Target: basic phospholipase A2 nigroxin B from Micrurus nigrocinctus.

Target sequence: NLIDFKNMIKCTNTRHWVSFTNYGCYCGYGGSGTPVDELDKCCQVHDKCYDTAKHVCKCSPSMTMYSYDCSEGKLTCKDNNTKCKDFVCNCDRTAALCFAKAPYNNKNFKIDPTKGCQ

Starting nanobody (numbered sequentially along the chain): QLQLVESGGGLVQPGGSLRLSCEASGSVSSILVMAWYRQAPGKQRELVAWISSRGSTLYADSVKGRFTISRDNAKNTVYLQMNSLRPEDTAIYYCAATAFEGTSVDLHWGKGTPVTVSS

Backbone model:
Amino acid sequence: NLIDFKNMIKCTNTRHWVSFTNYGCYCGYGGSGTPVDELDKCCQVHDKCYDTAKHVCKCSPSMTMYSYDCSEGKLTCKDNNTKCKDFVCNCDRTAALCFAKAPYNNKNFKIDPTKGCQ
Amino acid sequence: QLQLVESGGGLVQPGGSLRLSCEASGSVSSILVMAWYRQAPGKQRELVAWISSRGSTLYADSVKGRFTISRDNAKNTVYLQMNSLRPEDTAIYYCAATAFEGTSVDLHWGKGTPVTVSS
Repeated sequence: NLIDFKNMIKCTNTRHWVSFTNYGCYCGYGGSGTPVDELDKCCQVHDKCYDTAKHVCKCSPSMTMYSYDCSEGKLTCKDNNTKCKDFVCNCDRTAALCFAKAPYNNKNFKIDPTKGCQ
Repeated sequence: QLQLVESGGGLVQPGGSLRLSCEASGSVSSILVMAWYRQAPGKQRELVAWISSRGSTLYADSVKGRFTISRDNAKNTVYLQMNSLRPEDTAIYYCAATAFEGTSVDLHWGKGTPVTVSS
């Protein structure tokens, strides 16, 4: 769920998780247009992963609790997840690892999507 | 760059079997998950089967029990064993991988391999 995702971000990133909640065209609510940078691409892929979970697993990704381990920055999805939980866990893991690698551009935080996301 | 090359498609009679292969080359150490999608004429591309790096799998309901996805990490290859094929399985089958591309991730696609199930 989103709490699990928040904690994954906290474990893998030095930047506070709130920084990723309204960024570019895809990080946070909704999404359209061309991603503005590499971090926004992380979010676009994550959004598509969640759409797949909804359509294939028939589950709500934001509400799906899964089991994961994060020790010394090593993030893994546990074997005891059901198939839908494991799919969502991997969506979140991919995003958290991607966030840790992508450059953060302060100018892309809280942009107006009507002006640059078409 | 990561490249995905599918093979194994063709024409088969209903009830028959095919085995699709997808070989990854290039930046293969960056691959996180692999999947098979398919697209029939006039339809949207849909997930058929998905496999994580640890071997966890997910199948679309329409293929569950008939198709098996598997992975050979040493060869960077993913397979789709398709049994009990039906005319509605006719589609272009695409290999896909989610992988790191520099400082981000992206979804990479093969060119597709056509499968026709017809008498």

All structures and effects on binding described here were computed, not measured.

## Mutant 1: Phe100→Glu

The binder's Phe100, in CDR3, lay against target Leu97, Cys98 and Lys101. Introducing Phe100→Glu lowered the predicted affinity. No reliable binding mode emerged. Although glutamate could pair with the lysine, a charge probably suited this largely nonpolar helical patch poorly.

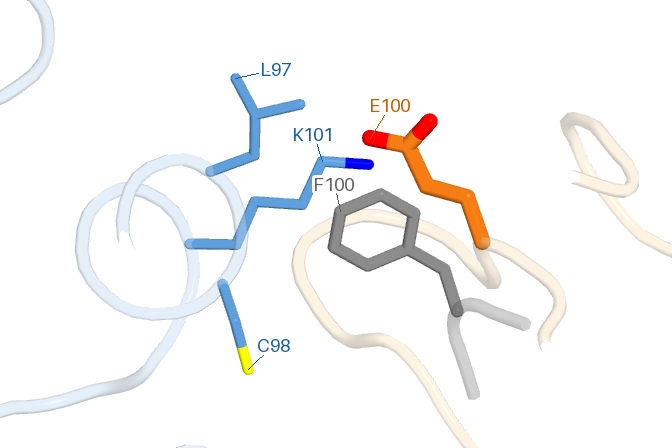
Phe100→Glu overlaid on the parent's pose, with the old side chain gray, the new one orange and target Leu97, Cys98 and Lys101 blue. These views use one predicted model apiece and draw its polar contacts as dashes; the text follows the consensus of the predictions, so the two can differ.

## Mutant 2: Arg54→Ala + Val105→Ile

Arg54 in CDR2 hydrogen-bonded to the backbone of target Cys77 and formed a salt bridge with Asp79, while Val105 in CDR3 nestled among target Val45, Thr94 and Cys98. The pair made modelled binding weaker. The pose was uncertain, and either losing the charge or crowding the valine's site could have been responsible.

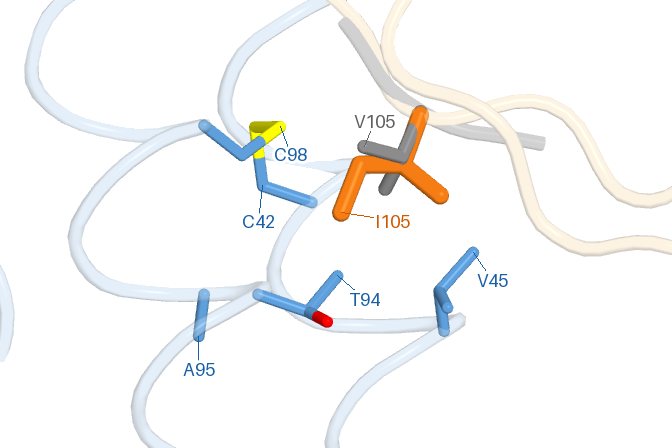
Val105→Ile overlaid on the parent's pose, near target Val45, Thr94 and Cys98.

## Mutant 3: Ser56→Met

Ser56 in CDR2 hydrogen-bonded to target Asp86. The Ser56→Met form was predicted to perform worse than the parent. It could not be placed reliably, but methionine lacks the hydroxyl for that bond and may have been too long for the site.

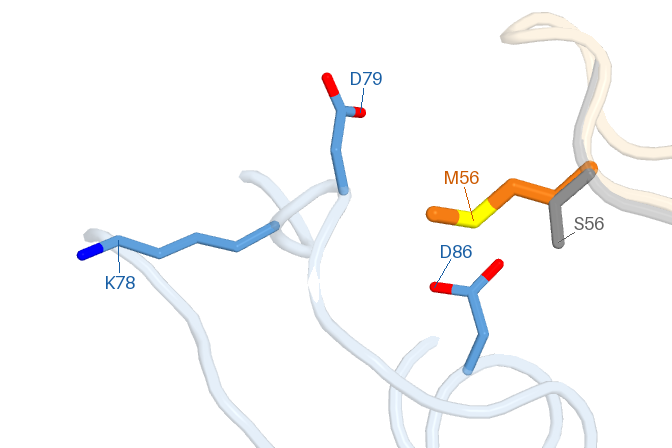
Ser56→Met overlaid on the parent's pose, near target Lys78, Asp79 and Asp86.

## Mutant 4: Arg54→Lys + Thr103→Ser

Arg54 held target Cys77 and Asp79, while Thr103 in CDR3 leaned on target Lys101 and shared a backbone hydrogen bond with Ala102. This mutant was expected to bind far more avidly, and became the parent.

Lys54 kept the hydrogen bond and salt bridge, and Ser103 kept the backbone bond, but their packing against target Asp79 and Lys101 was gone. Smaller side chains may have let the polar bonds form with less strain, though neither replacement was tested alone.

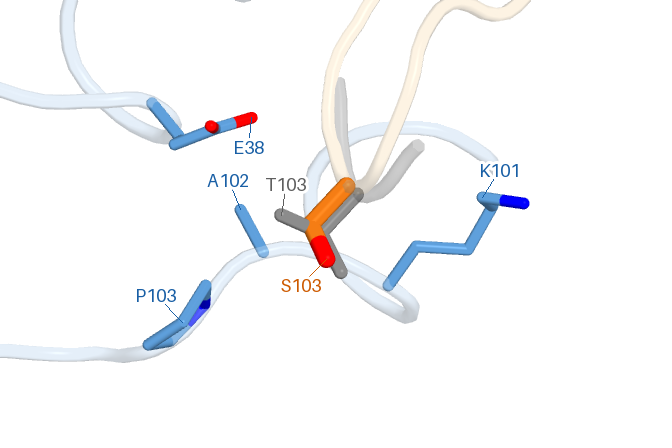
Thr103→Ser beside target Glu38, Lys101, Ala102 and Pro103.

## Mutant 5: Ser29→Asp + Leu107→Glu

Neither Ser29 in CDR1 nor Leu107 in CDR3 touched the target consistently. Introducing the two acidic residues raised the predicted affinity, and both were carried forward. Asp29 still had no regular partner, and Glu107 only grazed target Lys48. Such sparse contact explained little, although longer-range attraction to the target's lysines may have helped.

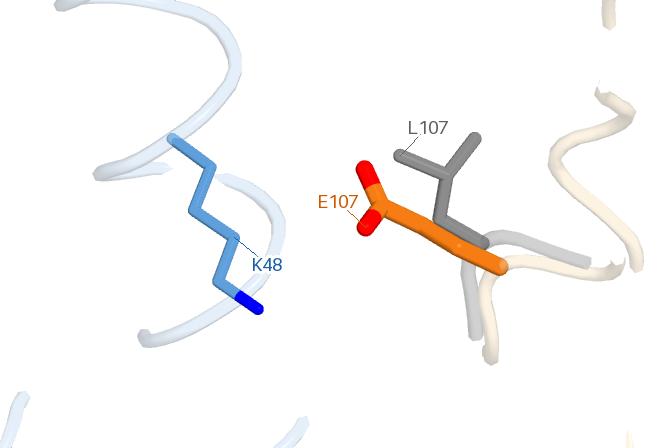
Leu107→Glu beside target Lys48.

## Mutant 6: Trp50→Phe + Lys54→Leu

Trp50 in CDR2 rested on target Phe87 and Asn90, and Lys54 bonded to target Cys77 and Asp79. Together the replacements made computed binding much weaker. No dependable pose was found. Leucine cannot make lysine's polar bonds and phenylalanine covers less surface than tryptophan, so both may have contributed.

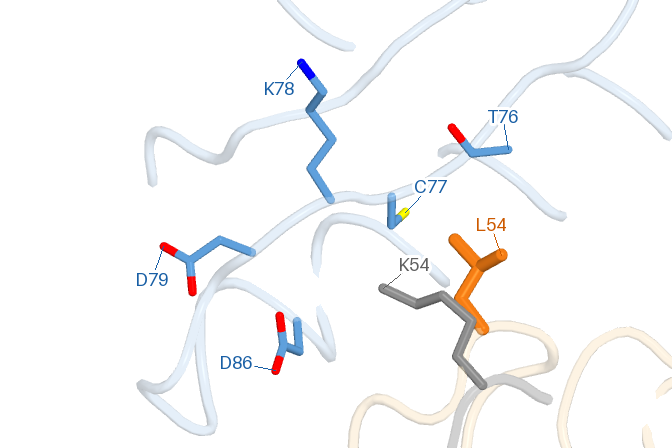
Lys54→Leu near target Cys77, Asp79 and Asp86.

## Mutant 7: Thr98→Lys

The binder's Thr98, in CDR3, lightly brushed target Val45 and Thr94. The Thr98→Lys form performed far worse than the parent in the prediction. Its placement was unresolved, but a long, charged side chain probably found neither room nor a partner beside these helices.

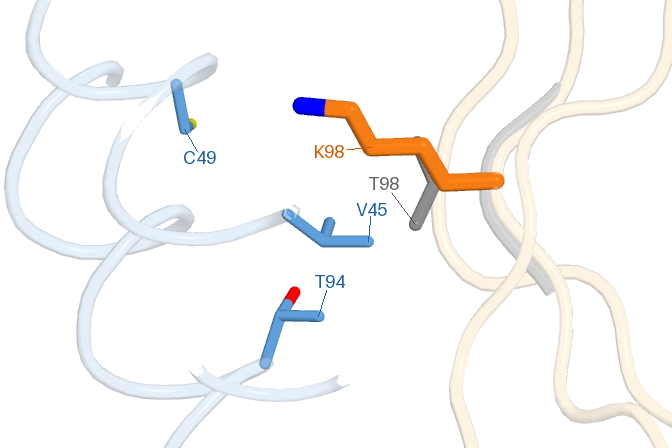
Thr98→Lys near target Val45, Cys49 and Thr94.

## Mutant 8: Val33→Ile + Trp50→Tyr

Val33 in CDR1 touched target Asn90, and Trp50 covered target Phe87 and Asn90. The mutant was expected to bind far less avidly than the parent.

Ile33 kept its contact, while Tyr50 stayed on target Phe87 and hydrogen-bonded to Asp86 and Asn90. The binder's Lys54 gained packing against target Asp79, but Ser56 lost its bond to target Asp86. The new bonds apparently did not make up for the smaller ring, the lost serine bond or the added bulk at position 33.

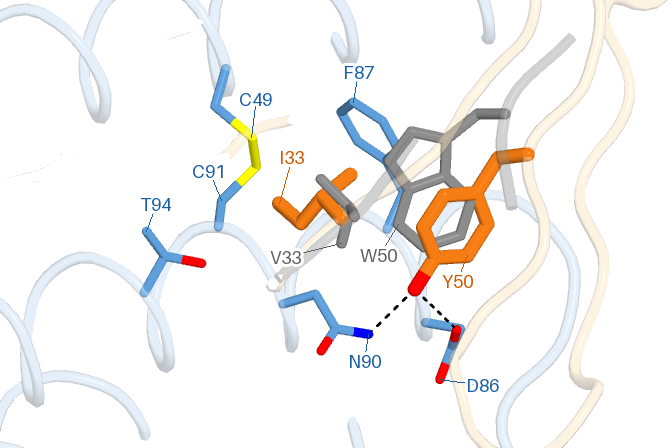
Val33→Ile + Trp50→Tyr near target Asp86, Phe87 and Asn90.

## Mutant 9: Thr57→Glu + Gly102→Thr

Thr57 in CDR2 hydrogen-bonded to target Lys83, and Gly102 in CDR3 just reached target Lys101. Introducing both replacements sharply lowered the predicted affinity. The complex could not be modelled with confidence. Glutamate may have fitted poorly despite its complementary charge, or the loop may have needed glycine's flexibility.

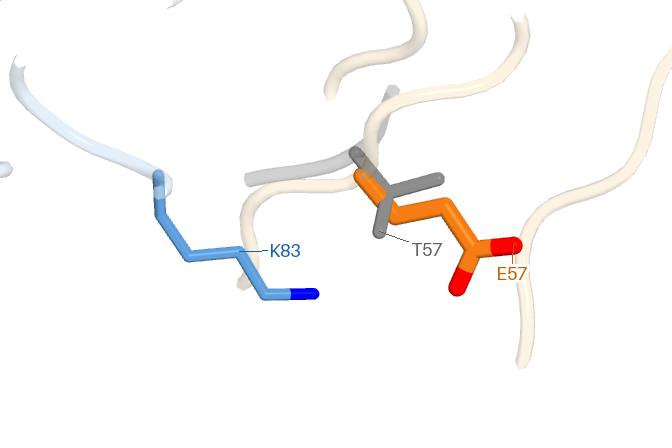
Thr57→Glu beside target Lys83.

## Mutant 10: Leu32→Phe + Lys54→Arg

Leu32 in CDR1 sat against target Thr94, and Lys54 engaged target Cys77 and Asp79. The pair made predicted binding much weaker. No clear pose resulted. Arginine had made the same polar bonds in the starting design, which suggested crowding by Phe32, but restoring it may also have undone part of mutant 4's gain.

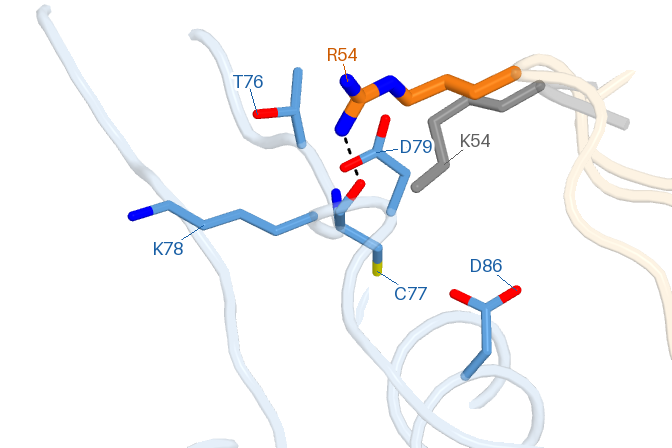
Lys54→Arg near target Cys77, Asp79 and Asp86.

## Mutant 11: Val105→His + Asp106→Gln

In CDR3, Val105 contacted target Val45, Thr94 and Cys98, and Asp106 formed a salt bridge with target Lys41. This form was computed to perform far worse than the parent. Its pose was unreliable. A larger, polar ring in a mostly nonpolar site and the loss of the charge pair were both plausible causes.

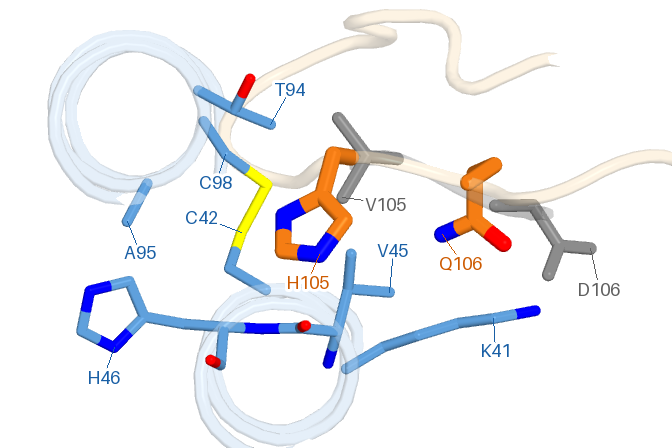
Val105→His + Asp106→Gln overlaid on the parent's pose, near target Lys41, Val45, Thr94 and Cys98.

## Mutant 12: Trp50→Phe + Ser56→Ala

Trp50 lay over target Phe87 and Asn90, and Ser56 bonded to target Asp86. The mutant was predicted to bind much less avidly than the parent.

Phe50 kept both neighbors, but Ala56 only skimmed target Asp86. Lys54 lost both its polar bonds, and Val105 lost contact with target Thr94. In exchange, Phe100 reached target Cys98 and Ser103 hydrogen-bonded to target Glu38. Trimming the two CDR2 side chains seemed to have shifted the wider interface.

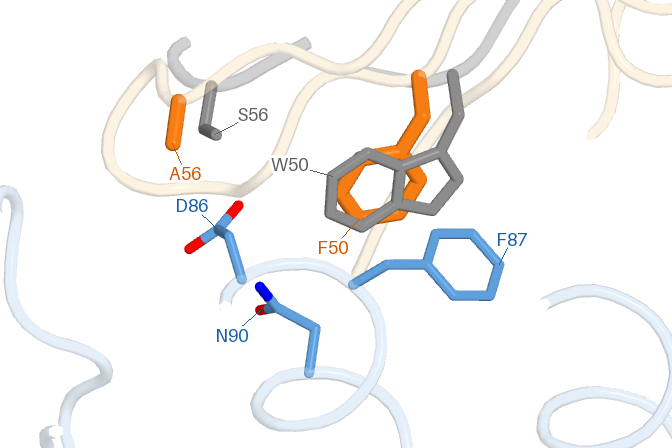
Trp50→Phe + Ser56→Ala near target Asp86, Phe87 and Asn90.

## Mutant 13: Val33→Thr

Val33 in CDR1 pressed against target Asn90. Introducing Val33→Thr raised the modelled affinity, and this mutant became the parent. Thr33 touched the asparagine only faintly, so contacts did not explain the gain. A similarly sized but more polar residue may have been a better neighbor for the amide.

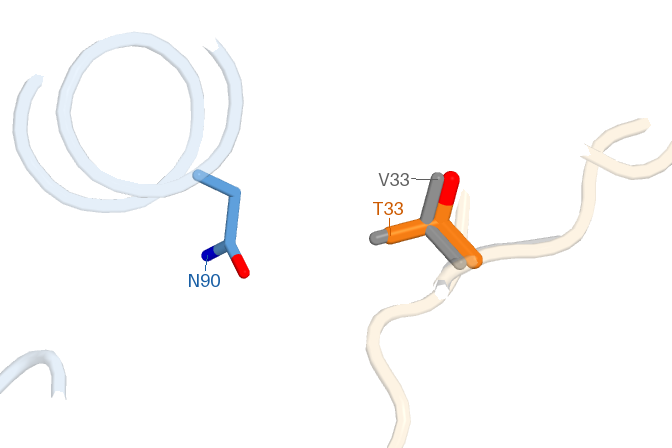
Val33→Thr beside target Asn90.

## Mutant 14: Lys54→Tyr + Thr57→Gln

Lys54 bonded to target Cys77 and Asp79, and Thr57 to target Lys83. The replacements made predicted binding far weaker. Tyr54 rested against target Cys77 and hydrogen-bonded to Asn90, while Gln57 found no lasting partner. These contacts probably could not repay the loss of the salt bridge and the original hydrogen bonds.

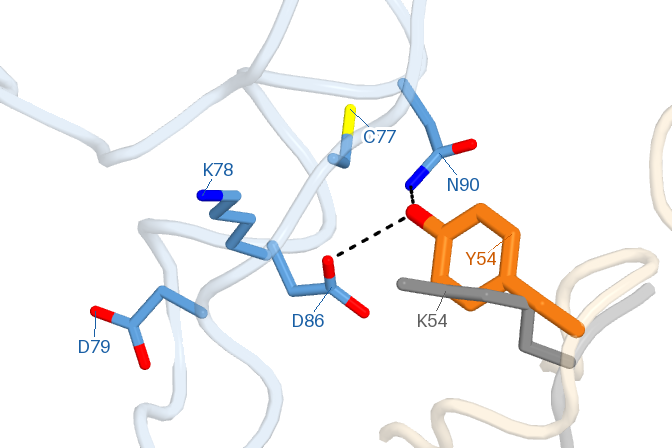
Lys54→Tyr near target Cys77, Asp79 and Asn90.

## Mutant 15: Trp50→Tyr

Trp50 again started out against target Phe87 and Asn90. The Trp50→Tyr form was predicted to perform far worse than the parent. Tyr50 retained only target Phe87, and the binder's Leu58 lost contact with target Lys83. This single replacement suggested that tryptophan's broad ring both spanned the helix surface and helped seat the rest of CDR2.

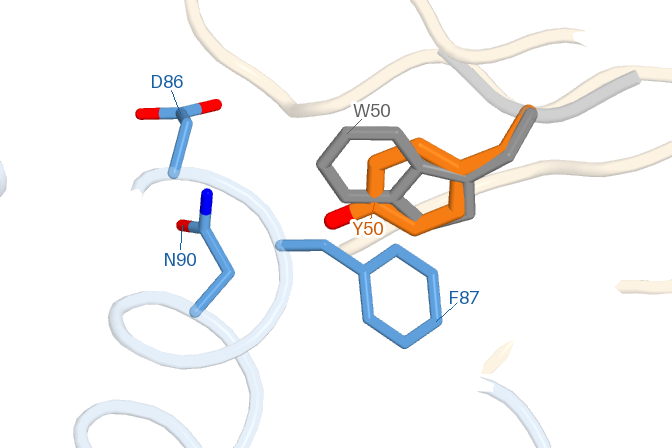
Trp50→Tyr near target Asp86, Phe87 and Asn90.

## Mutant 16: Tyr59→Phe + Ser103→Phe

Tyr59 in CDR2 grazed target Val56, and Ser103 shared a backbone hydrogen bond with target Ala102. The mutant was expected to bind about as well as the parent, which was retained.

Phe59 made the same light contact. Phe103 kept the backbone bond and also lay against target Lys101 and Pro103. That bond had persisted with threonine, serine and phenylalanine, so it probably mattered more than side-chain packing here.

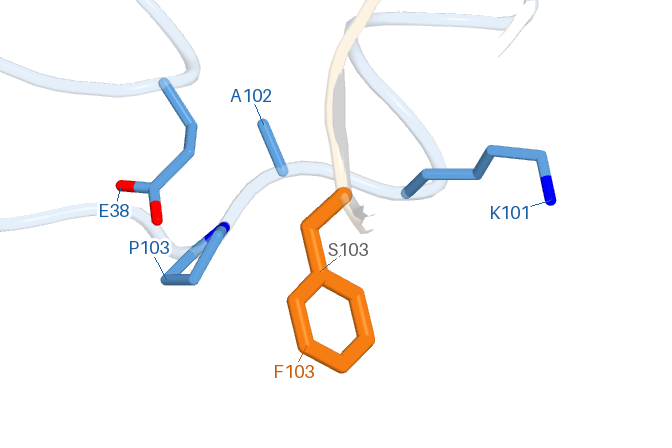
Ser103→Phe near target Glu38, Lys101, Ala102 and Pro103.

## Best design

Mutant 13 was the best overall, carrying Ser29→Asp + Val33→Thr + Arg54→Lys + Thr103→Ser + Leu107→Glu. It was predicted to bind far better than the starting design, with a confidently modelled interface.

Final sequence: QLQLVESGGGLVQPGGSLRLSCEASGSVDSILTMAWYRQAPGKQRELVAWISSKGSTLYADSVKGRFTISRDNAKNTVYLQMNSLRPEDTAIYYCAATAFEGSSVDEHWGKGTPVTVSS

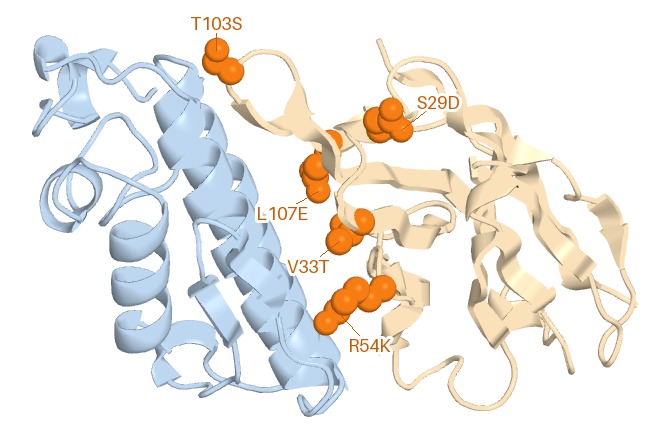
The final complex, with the target pale blue, the binder pale orange and the side chains that differ from the start as orange spheres.

## What the predictions favored

In CDR2, the predictions favored tryptophan at 50 over target Phe87 and Asn90, lysine at 54 for target Cys77 and Asp79, and small hydroxyl residues at 56 and 57 for target Asp86 and Lys83. In CDR3, they favored an aromatic residue at 100 against target Leu97 and Lys101, a backbone bond from 103 to target Ala102, a compact hydrophobe at 105 among target Val45, Thr94 and Cys98, and an acid at 106 for target Lys41. The binder's Leu32, Leu47, Leu58 and Ser104 completed the interface. Threonine at 33 and the peripheral acidic pair at 29 and 107 were also favored.

The clearest things to avoid were tyrosine at 50, methionine at 56, lysine at 98 and glutamate at 100, each of which weakened predicted binding on its own. Every mutant that removed the positive charge at 54 or enlarged residue 105 also fared worse, although those lessons, like those at 57 and 106, rested on paired replacements.